The target was a FeoA family protein from Halanaerobium, or possibly one domain of it, and the binder was a nanobody. Interfaces were judged from predicted structures, so every pose and outcome here was computed rather than measured.

Target sequence: MQLQKKLSLKNIPENSEAEILYVPEHSLLAPLGLRKGKKIKILSSQAWNGPLVVEIEGRQIALAKDIAKDILVRHEVLTHAAI

Starting nanobody: QVQLQESGGGLVQAGGSLRLSCAASGNISSIDTMGWYRQAPGKEREFVAGISDTNTDYADSVKGRFTISRDNAKNTVYLQMNSLKPEDTAVYYCAALSLARGKQYWGQGTQVTVSS

This is the structural model for those sequences.
């Protein structure tokens, strides 16, 4: 079985969920729930290069694109989704 | 601008305890996580512990011996270091991360020396 392609969190569509596959090590991201295996939801994405707004562990966080760019996720578009 | 000021470093014998403090000031409203890194002479800086509103995280080498905590009213984080070992000798740096700004801020460091 092939994994879904690793995607940058920056490129995940608004109102989508994803699972974190990779977070840069040696940073203060882990205490925020930005860890491998955690789920993250994109609440909004600004066209003007402003931060993403994401939800993780029930908390809304603004996240700069430069940080989001280095976080890799699995986004299984519409597979098994209840839409 | 974010300023981080560490205190509480010093010399302590192996098996002893020490408590570090880091007070944050300035434009701190966007800080999401604070924590501690350390750097021994000739080695790379390494993560020690971090804390957010929801969680803590620790390096494996300090789990069970170090405890990070936060006083939100004072914008201060603490590192309680118990059962200290000579290997814990390092300069300890406070750090703060703003996700929205994509920036991590650093203090100037405080020396911890553990004698055998």
């Amino acid at each position: 079985m092939q994994l879904q392609k690793k995607l940058s969190l920056k490129n995940i569509p608004e109102n989508s969920e994803a699972e974190i596959l990779y977070v840069p090590e040696h940073s203060l991201l882990a205490p925020l729930g930005l860890r491998k295996g955690k789920k993250i939801k994109i609440l909004s994405s600004q066209a003007w290069n402003g931060p993403l707004v994401v939800e993780i562990e029930g908390r809304q966080i603004a996240l700069a694109k430069d940080i989001a760019k280095d976080i890799l996720v699995r986004h299984e578009v519409l597979t098994h989704a209840a839409i | 601008q974010v300023q981080l000021q560490e205190s509480g470093g010093g010399l302590v014998q192996a098996g002893g305890s020490l408590r570090l403090s880091c007070a944050a000031s300035g434009n701190i409203s966007s800080i999401d996580t604070m924590g501690w890194y350390r750097q021994a002479p000739g080695k790379e800086r390494e993560f020690v512990a971090g804390i957010s509103d929801t969680n803590t995280d620790y390096a494996d080498s300090v789990k069970g011996r170090f405890t990070i905590s936060r006083d939100n009213a004072k914008n201060t984080v603490y590192l309680q270091m118990n059962s200290l070992k000579p290997e814990d000798t390092a300069v300890y740096y406070c750090a703060a991360l703003s996700l929205a700004r994509g920036k991590q801020y650093w203090g100037q460091g405080t020396q911890v020396t553990v004698s055998s």

Residues are numbered sequentially along each chain, not by an antibody scheme. The starting nanobody covered a mostly nonpolar patch of the target. Its CDR1 residue Thr33, framework residues Tyr37 and Phe47, and CDR3 residue Leu97 surrounded the target's Leu28, while CDR2 lay against the target's Pro31. In CDR3, Leu99 reached among the target's Leu32, Leu34, Ile61, Leu63 and Ile67, and the backbones of Leu99 and Ala100 hydrogen-bonded to those of the target's Ala64 and Ala62. This design was the first template, the best design so far, on which each variant was built and against which it was judged.

The first variant had serine in place of Ala100 in CDR3 and was predicted to bind about as strongly as the template. Both residues rested on the target's Ala62 and formed a backbone hydrogen bond with it. Such a bond needs no particular side chain, which may explain why the hydroxyl mattered little. Alanine stayed.

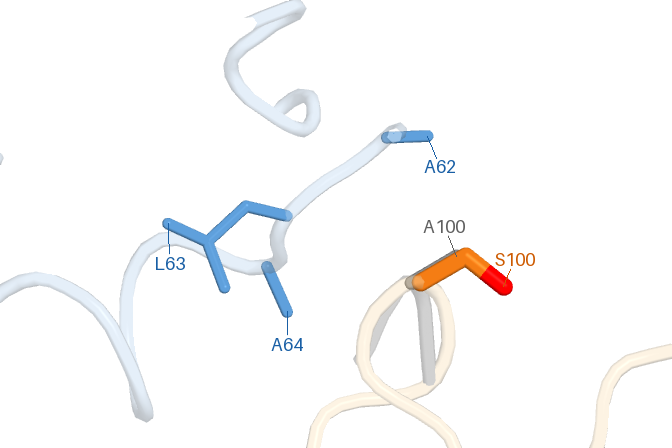
Serine (orange) in place of Ala100 (gray), with the target's Ala62, Leu63 and Ala64 in blue. Each close-up shows one of several predicted models, with close polar atoms joined by dashes; a bond that most other predictions lack is treated as absent in the text.

With valine in place of Leu99 in CDR3, predicted affinity improved. Valine kept the backbone bond to the target's Ala64 and the packing against Leu32, Leu63 and Ile67, but no longer reached Leu34 or Ile61. The binder's Ser52 also lost touch with the target's Leu32. Valine is shorter and favors an extended backbone, so it may have seated this segment more comfortably despite touching less. This variant became the template.

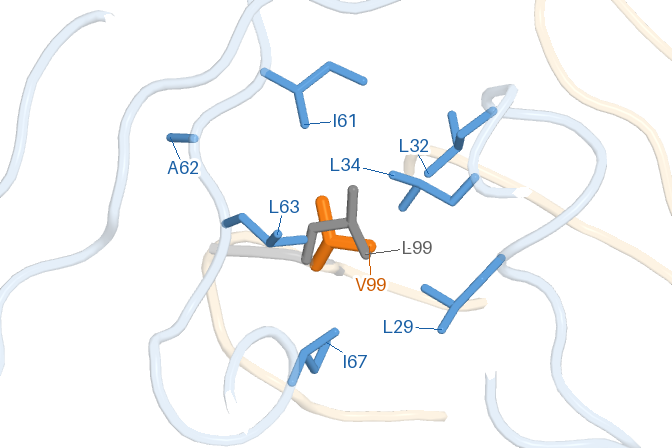
Valine in place of Leu99, with target residues including Leu32, Leu63 and Ile67.

When asparagine was introduced in place of Ser52 in CDR2, the prediction was weaker binding. Asparagine still touched the target's Pro31 and hydrogen-bonded to its backbone. Elsewhere, the target's Arg59 lost a salt bridge with the binder's Asp53 and contact with Thr54, and the binder's Ala100 lost its backbone bond to Ala62. Accommodating the amide may have shifted the loops. Serine was retained.

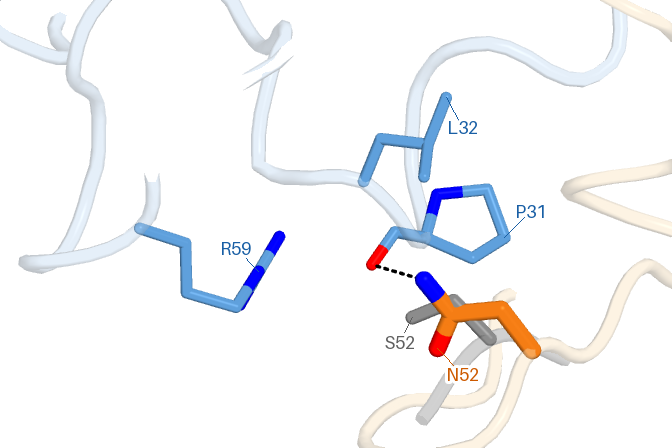
Asparagine in place of Ser52, with the target's Pro31, Leu32 and Arg59.

A variant with serine in place of Asn55 in CDR2 was expected to bind about as well as the template. Packing on the target's Pro31 gave way to a hydrogen bond with its backbone, and the binder's Asp53 lost its salt bridge to Arg59. Gains and losses may have balanced, and the template stood.

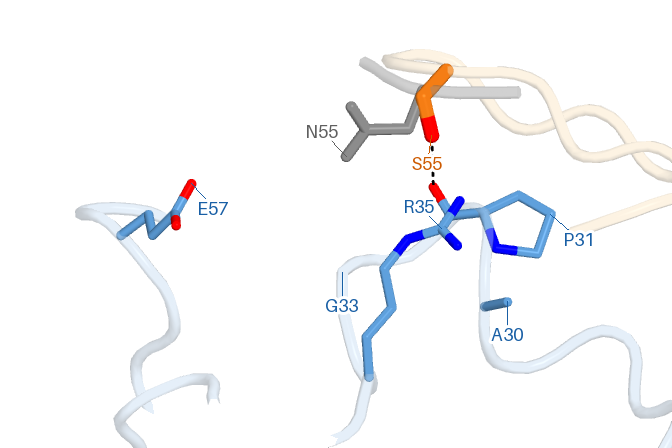
Serine in place of Asn55, with target residues including Ala30, Pro31 and Arg35.

Isoleucine in place of Thr54 in CDR2 left predicted affinity essentially unaltered. Both branched side chains leaned on the target's Arg59, and the extra hydrocarbon found no new partner. The salt bridge from the binder's Asp53 disappeared here too, suggesting that it contributed little. Threonine was kept.

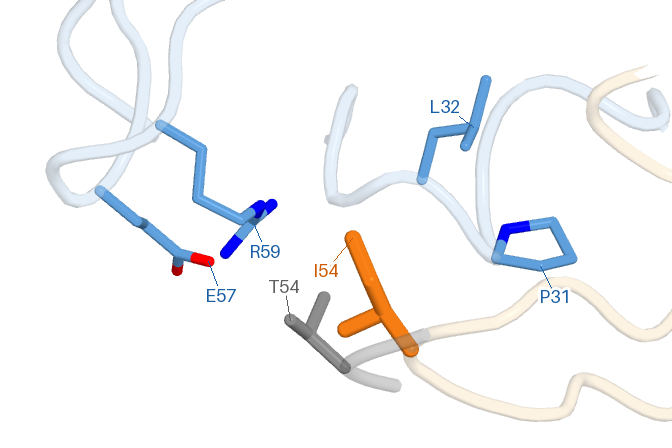
Isoleucine in place of Thr54, with target residues including Pro31 and Arg59.

With phenylalanine in place of Asp57 in CDR2, the computed verdict was no real change. The ring kept aspartate's contacts with the target's Ala30 and Pro31 and also reached Arg35. In the framework, Tyr37 gained a hydrogen bond to the backbone of the target's Leu28, and Phe47 met its Ser27. The added contacts brought no clear benefit, and the replacement was not adopted.

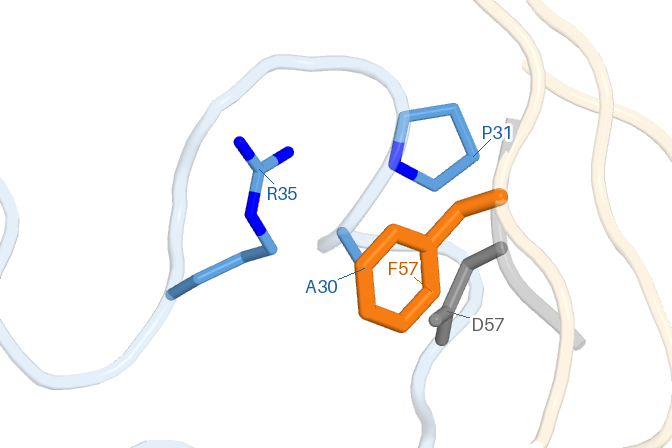
Phenylalanine in place of Asp57, with the target's Ala30, Pro31 and Arg35.

The variant with methionine in place of Gly102 in CDR3 was predicted to bind far more weakly. Glycine had only grazed the target's Ala64 and Ile67, and with methionine the complex could not be modelled reliably. Glycine fits tight spaces and allows backbone angles that other residues resist, so either property may have mattered, though there was no trustworthy structure to check. Glycine remained.

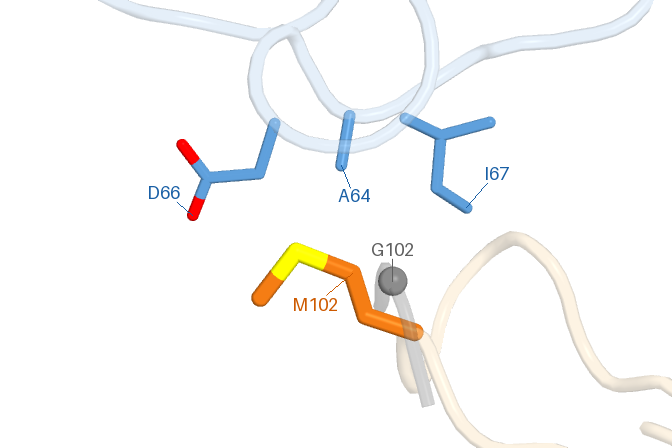
Methionine in place of Gly102, with the target's Ala64, Asp66 and Ile67.

Predicted affinity with leucine in place of Ile51 in CDR2 was about the same. Each only brushed the target's Pro31, so exchanging these similar nonpolar side chains changed little at the interface. The template was unchanged.

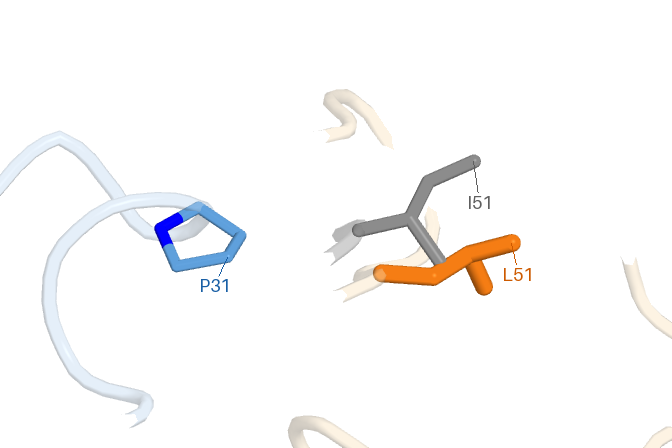
Leucine in place of Ile51, with the target's Pro31.

Introducing asparagine in place of Ser98 in CDR3 improved predicted binding. Serine had made marginal contact with the target's Ile67, and asparagine had no consistent partner on the target. The binder's Tyr37 gained a hydrogen bond to the backbone of the target's Ser27, while Asp53 lost its salt bridge. These contacts did not clearly explain the gain, which may have come through the shape of CDR3. The new template carried Asn98 and Val99.

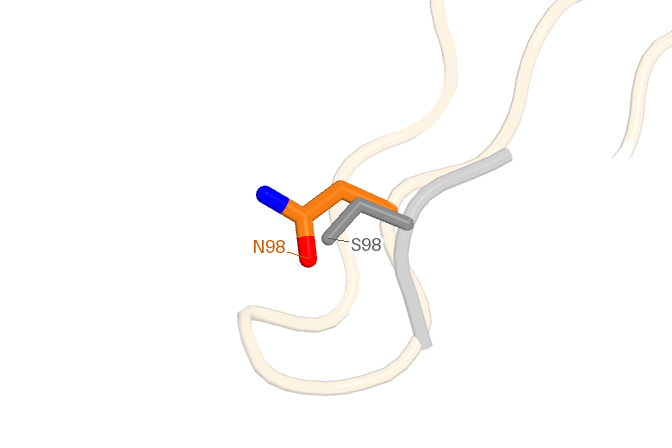
Asparagine in place of Ser98, with no target residue close enough to be drawn.

Serine in place of Ala100, evaluated on this newer template, was predicted to bind about equally well. It still rested on the target's Ala62, although this time the backbone hydrogen bond was lost. Either small side chain seemed acceptable, and alanine was kept.

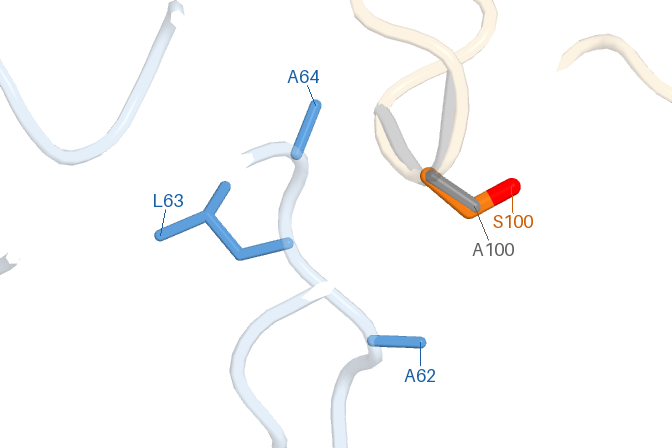
Serine in place of Ala100, with the target's Ala62, Leu63 and Ala64.

For valine in place of Thr33 in CDR1, predicted affinity rose. Valine has nearly threonine's shape, with a methyl where the hydroxyl was. It gave up the hydrogen bond to the backbone of the target's Leu28, kept the packing on Leu28 and Pro31, and added Leu32. These nonpolar neighbors probably suited an all-hydrocarbon side chain better. The binder's Glu46 and Phe47 also came against the target's His26, with Phe47 hydrogen-bonding to it through its backbone, while Tyr37 lost its bond to Ser27. Val33 joined the template.

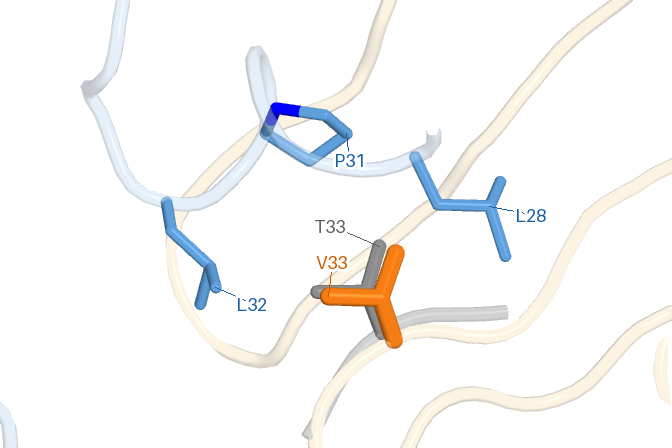
Valine in place of Thr33, with the target's Leu28, Pro31 and Leu32.

When valine went in place of Arg101 in CDR3, the prediction hardly moved. Both only skimmed the target's Ala64, so arginine's length and charge appeared to add little. The binder's Thr56 lost a backbone hydrogen bond to the target's Arg35 without evident cost. Arginine stayed.

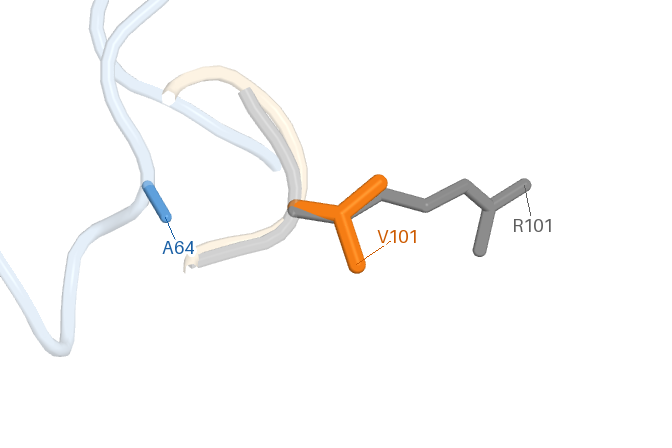
Valine in place of Arg101, with the target's Ala64.

A variant with histidine in place of Asp57 was predicted to bind more weakly than the template. Histidine preserved the contacts with the target's Ala30 and Pro31, but the binder's Glu46 and Phe47 came away from His26. Phenylalanine had been tolerated here on an earlier template, so neither bulk nor loss of charge was a sufficient explanation. A shift in the framework's seating may have contributed. Aspartate was retained.

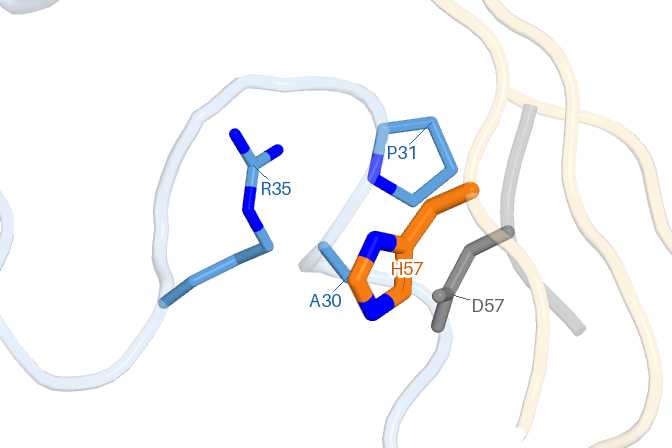
Histidine in place of Asp57, with the target's Ala30, Pro31 and Arg35.

Tyrosine in place of Asp32 in CDR1 lowered predicted affinity. Like aspartate in this template, it scarcely reached the target's Leu32, so the large ring added no useful packing. The binder's Glu46 lost contact with the target's His26, and Phe47 lost its hydrogen bond there, again hinting at an indirect effect. The replacement was dropped.

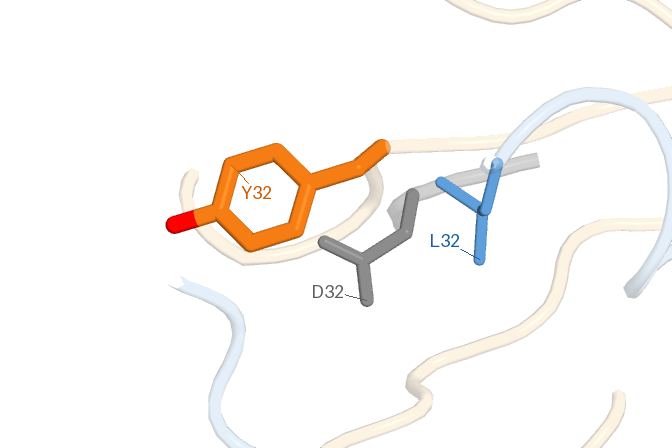
Tyrosine in place of Asp32, with the target's Leu32.

With leucine restored in place of Val99, the computed verdict was a large impairment. Leucine held the backbone bond to the target's Ala64 and the contact with Leu32, but lost Ile67 and did not recover its original reach. The binder's Ser52 regained the target's Leu32, while Glu46 left His26. As in the earlier comparison, the shorter side chain appeared to fit this patch better. Valine remained.

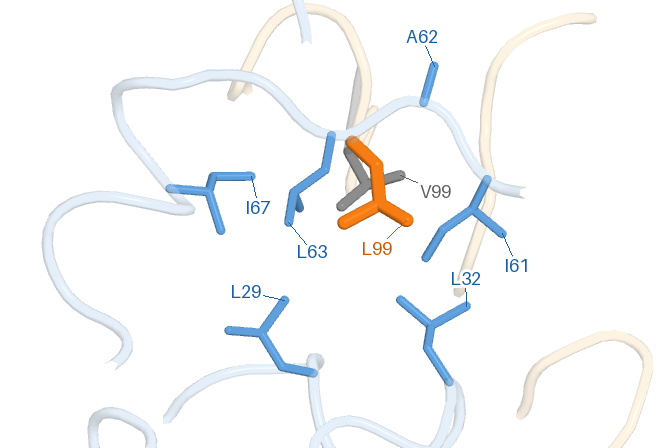
Leucine in place of Val99, with target residues including Leu32, Leu63 and Ile67.

The variant with methionine in place of Ser52 was predicted to bind about as strongly as the template. Methionine lost the hydrogen bond to the target's Pro31 but packed on both Pro31 and Leu32, and the binder's Asn55 took up a bond to the Pro31 backbone. The binder's Val99 traded Ile67 for Leu63, Thr54 left Arg59, and Glu46 left His26. Flexible nonpolar packing may have offset the losses, so asparagine's earlier setback was probably not a matter of size alone. Serine was kept.

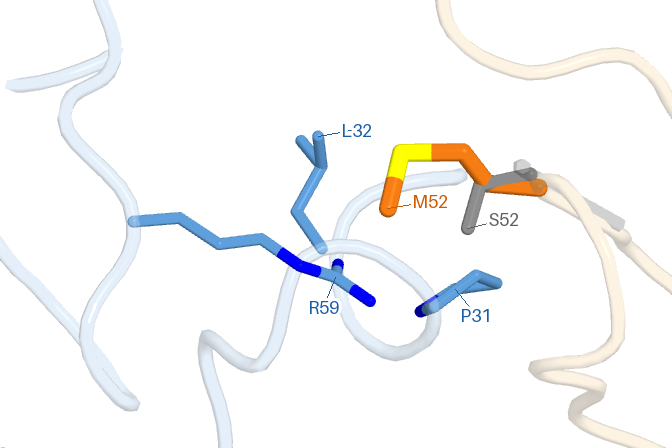
Methionine in place of Ser52, with the target's Pro31, Leu32 and Arg59.

The best design overall carried Val33, Asn98 and Val99. It was predicted to bind far more strongly than the starting nanobody, and its interface was modelled with confidence.

Final nanobody: QVQLQESGGGLVQAGGSLRLSCAASGNISSIDVMGWYRQAPGKEREFVAGISDTNTDYADSVKGRFTISRDNAKNTVYLQMNSLKPEDTAVYYCAALNVARGKQYWGQGTQVTVSS

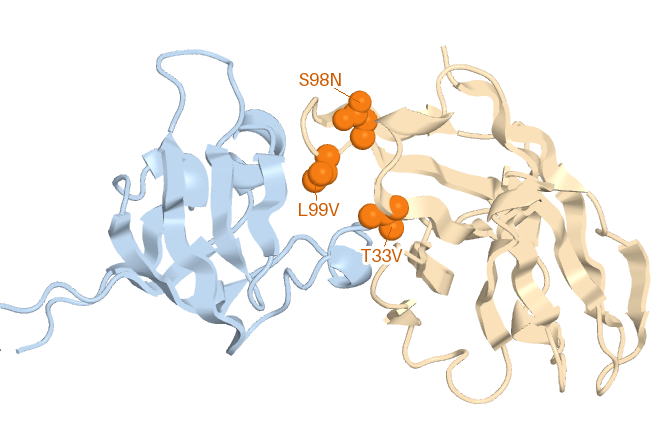
The final complex, with the target in pale blue, the binder in pale orange and the side chains that differ from the start as orange spheres.

Against this target, the predictions favored compact nonpolar side chains at the center of the interface: Val33 on the target's Leu28, Pro31 and Leu32, and Val99 on its Leu32 and Ile67. Around them, the binder's Tyr37, Phe47 and Leu97 covered Leu28, the framework met His26, and Ser52 and Thr54 hydrogen-bonded to the Pro31 backbone. CDR3 paired its backbone with the target's Ala62 and Ala64, with a small residue sufficient at binder position 100, and asparagine was preferred to serine at 98 for reasons that remained unclear. Binder positions 51, 54, 55 and 101 tolerated the replacements tried, and the salt bridge to the target's Arg59 appeared dispensable. The predictions argued most strongly against leucine at 99 and methionine at the glycine in position 102, and also against tyrosine at 32, asparagine at 52 and histidine at 57. Overall, they favored a close fit on the nonpolar patch over simply touching more of the target.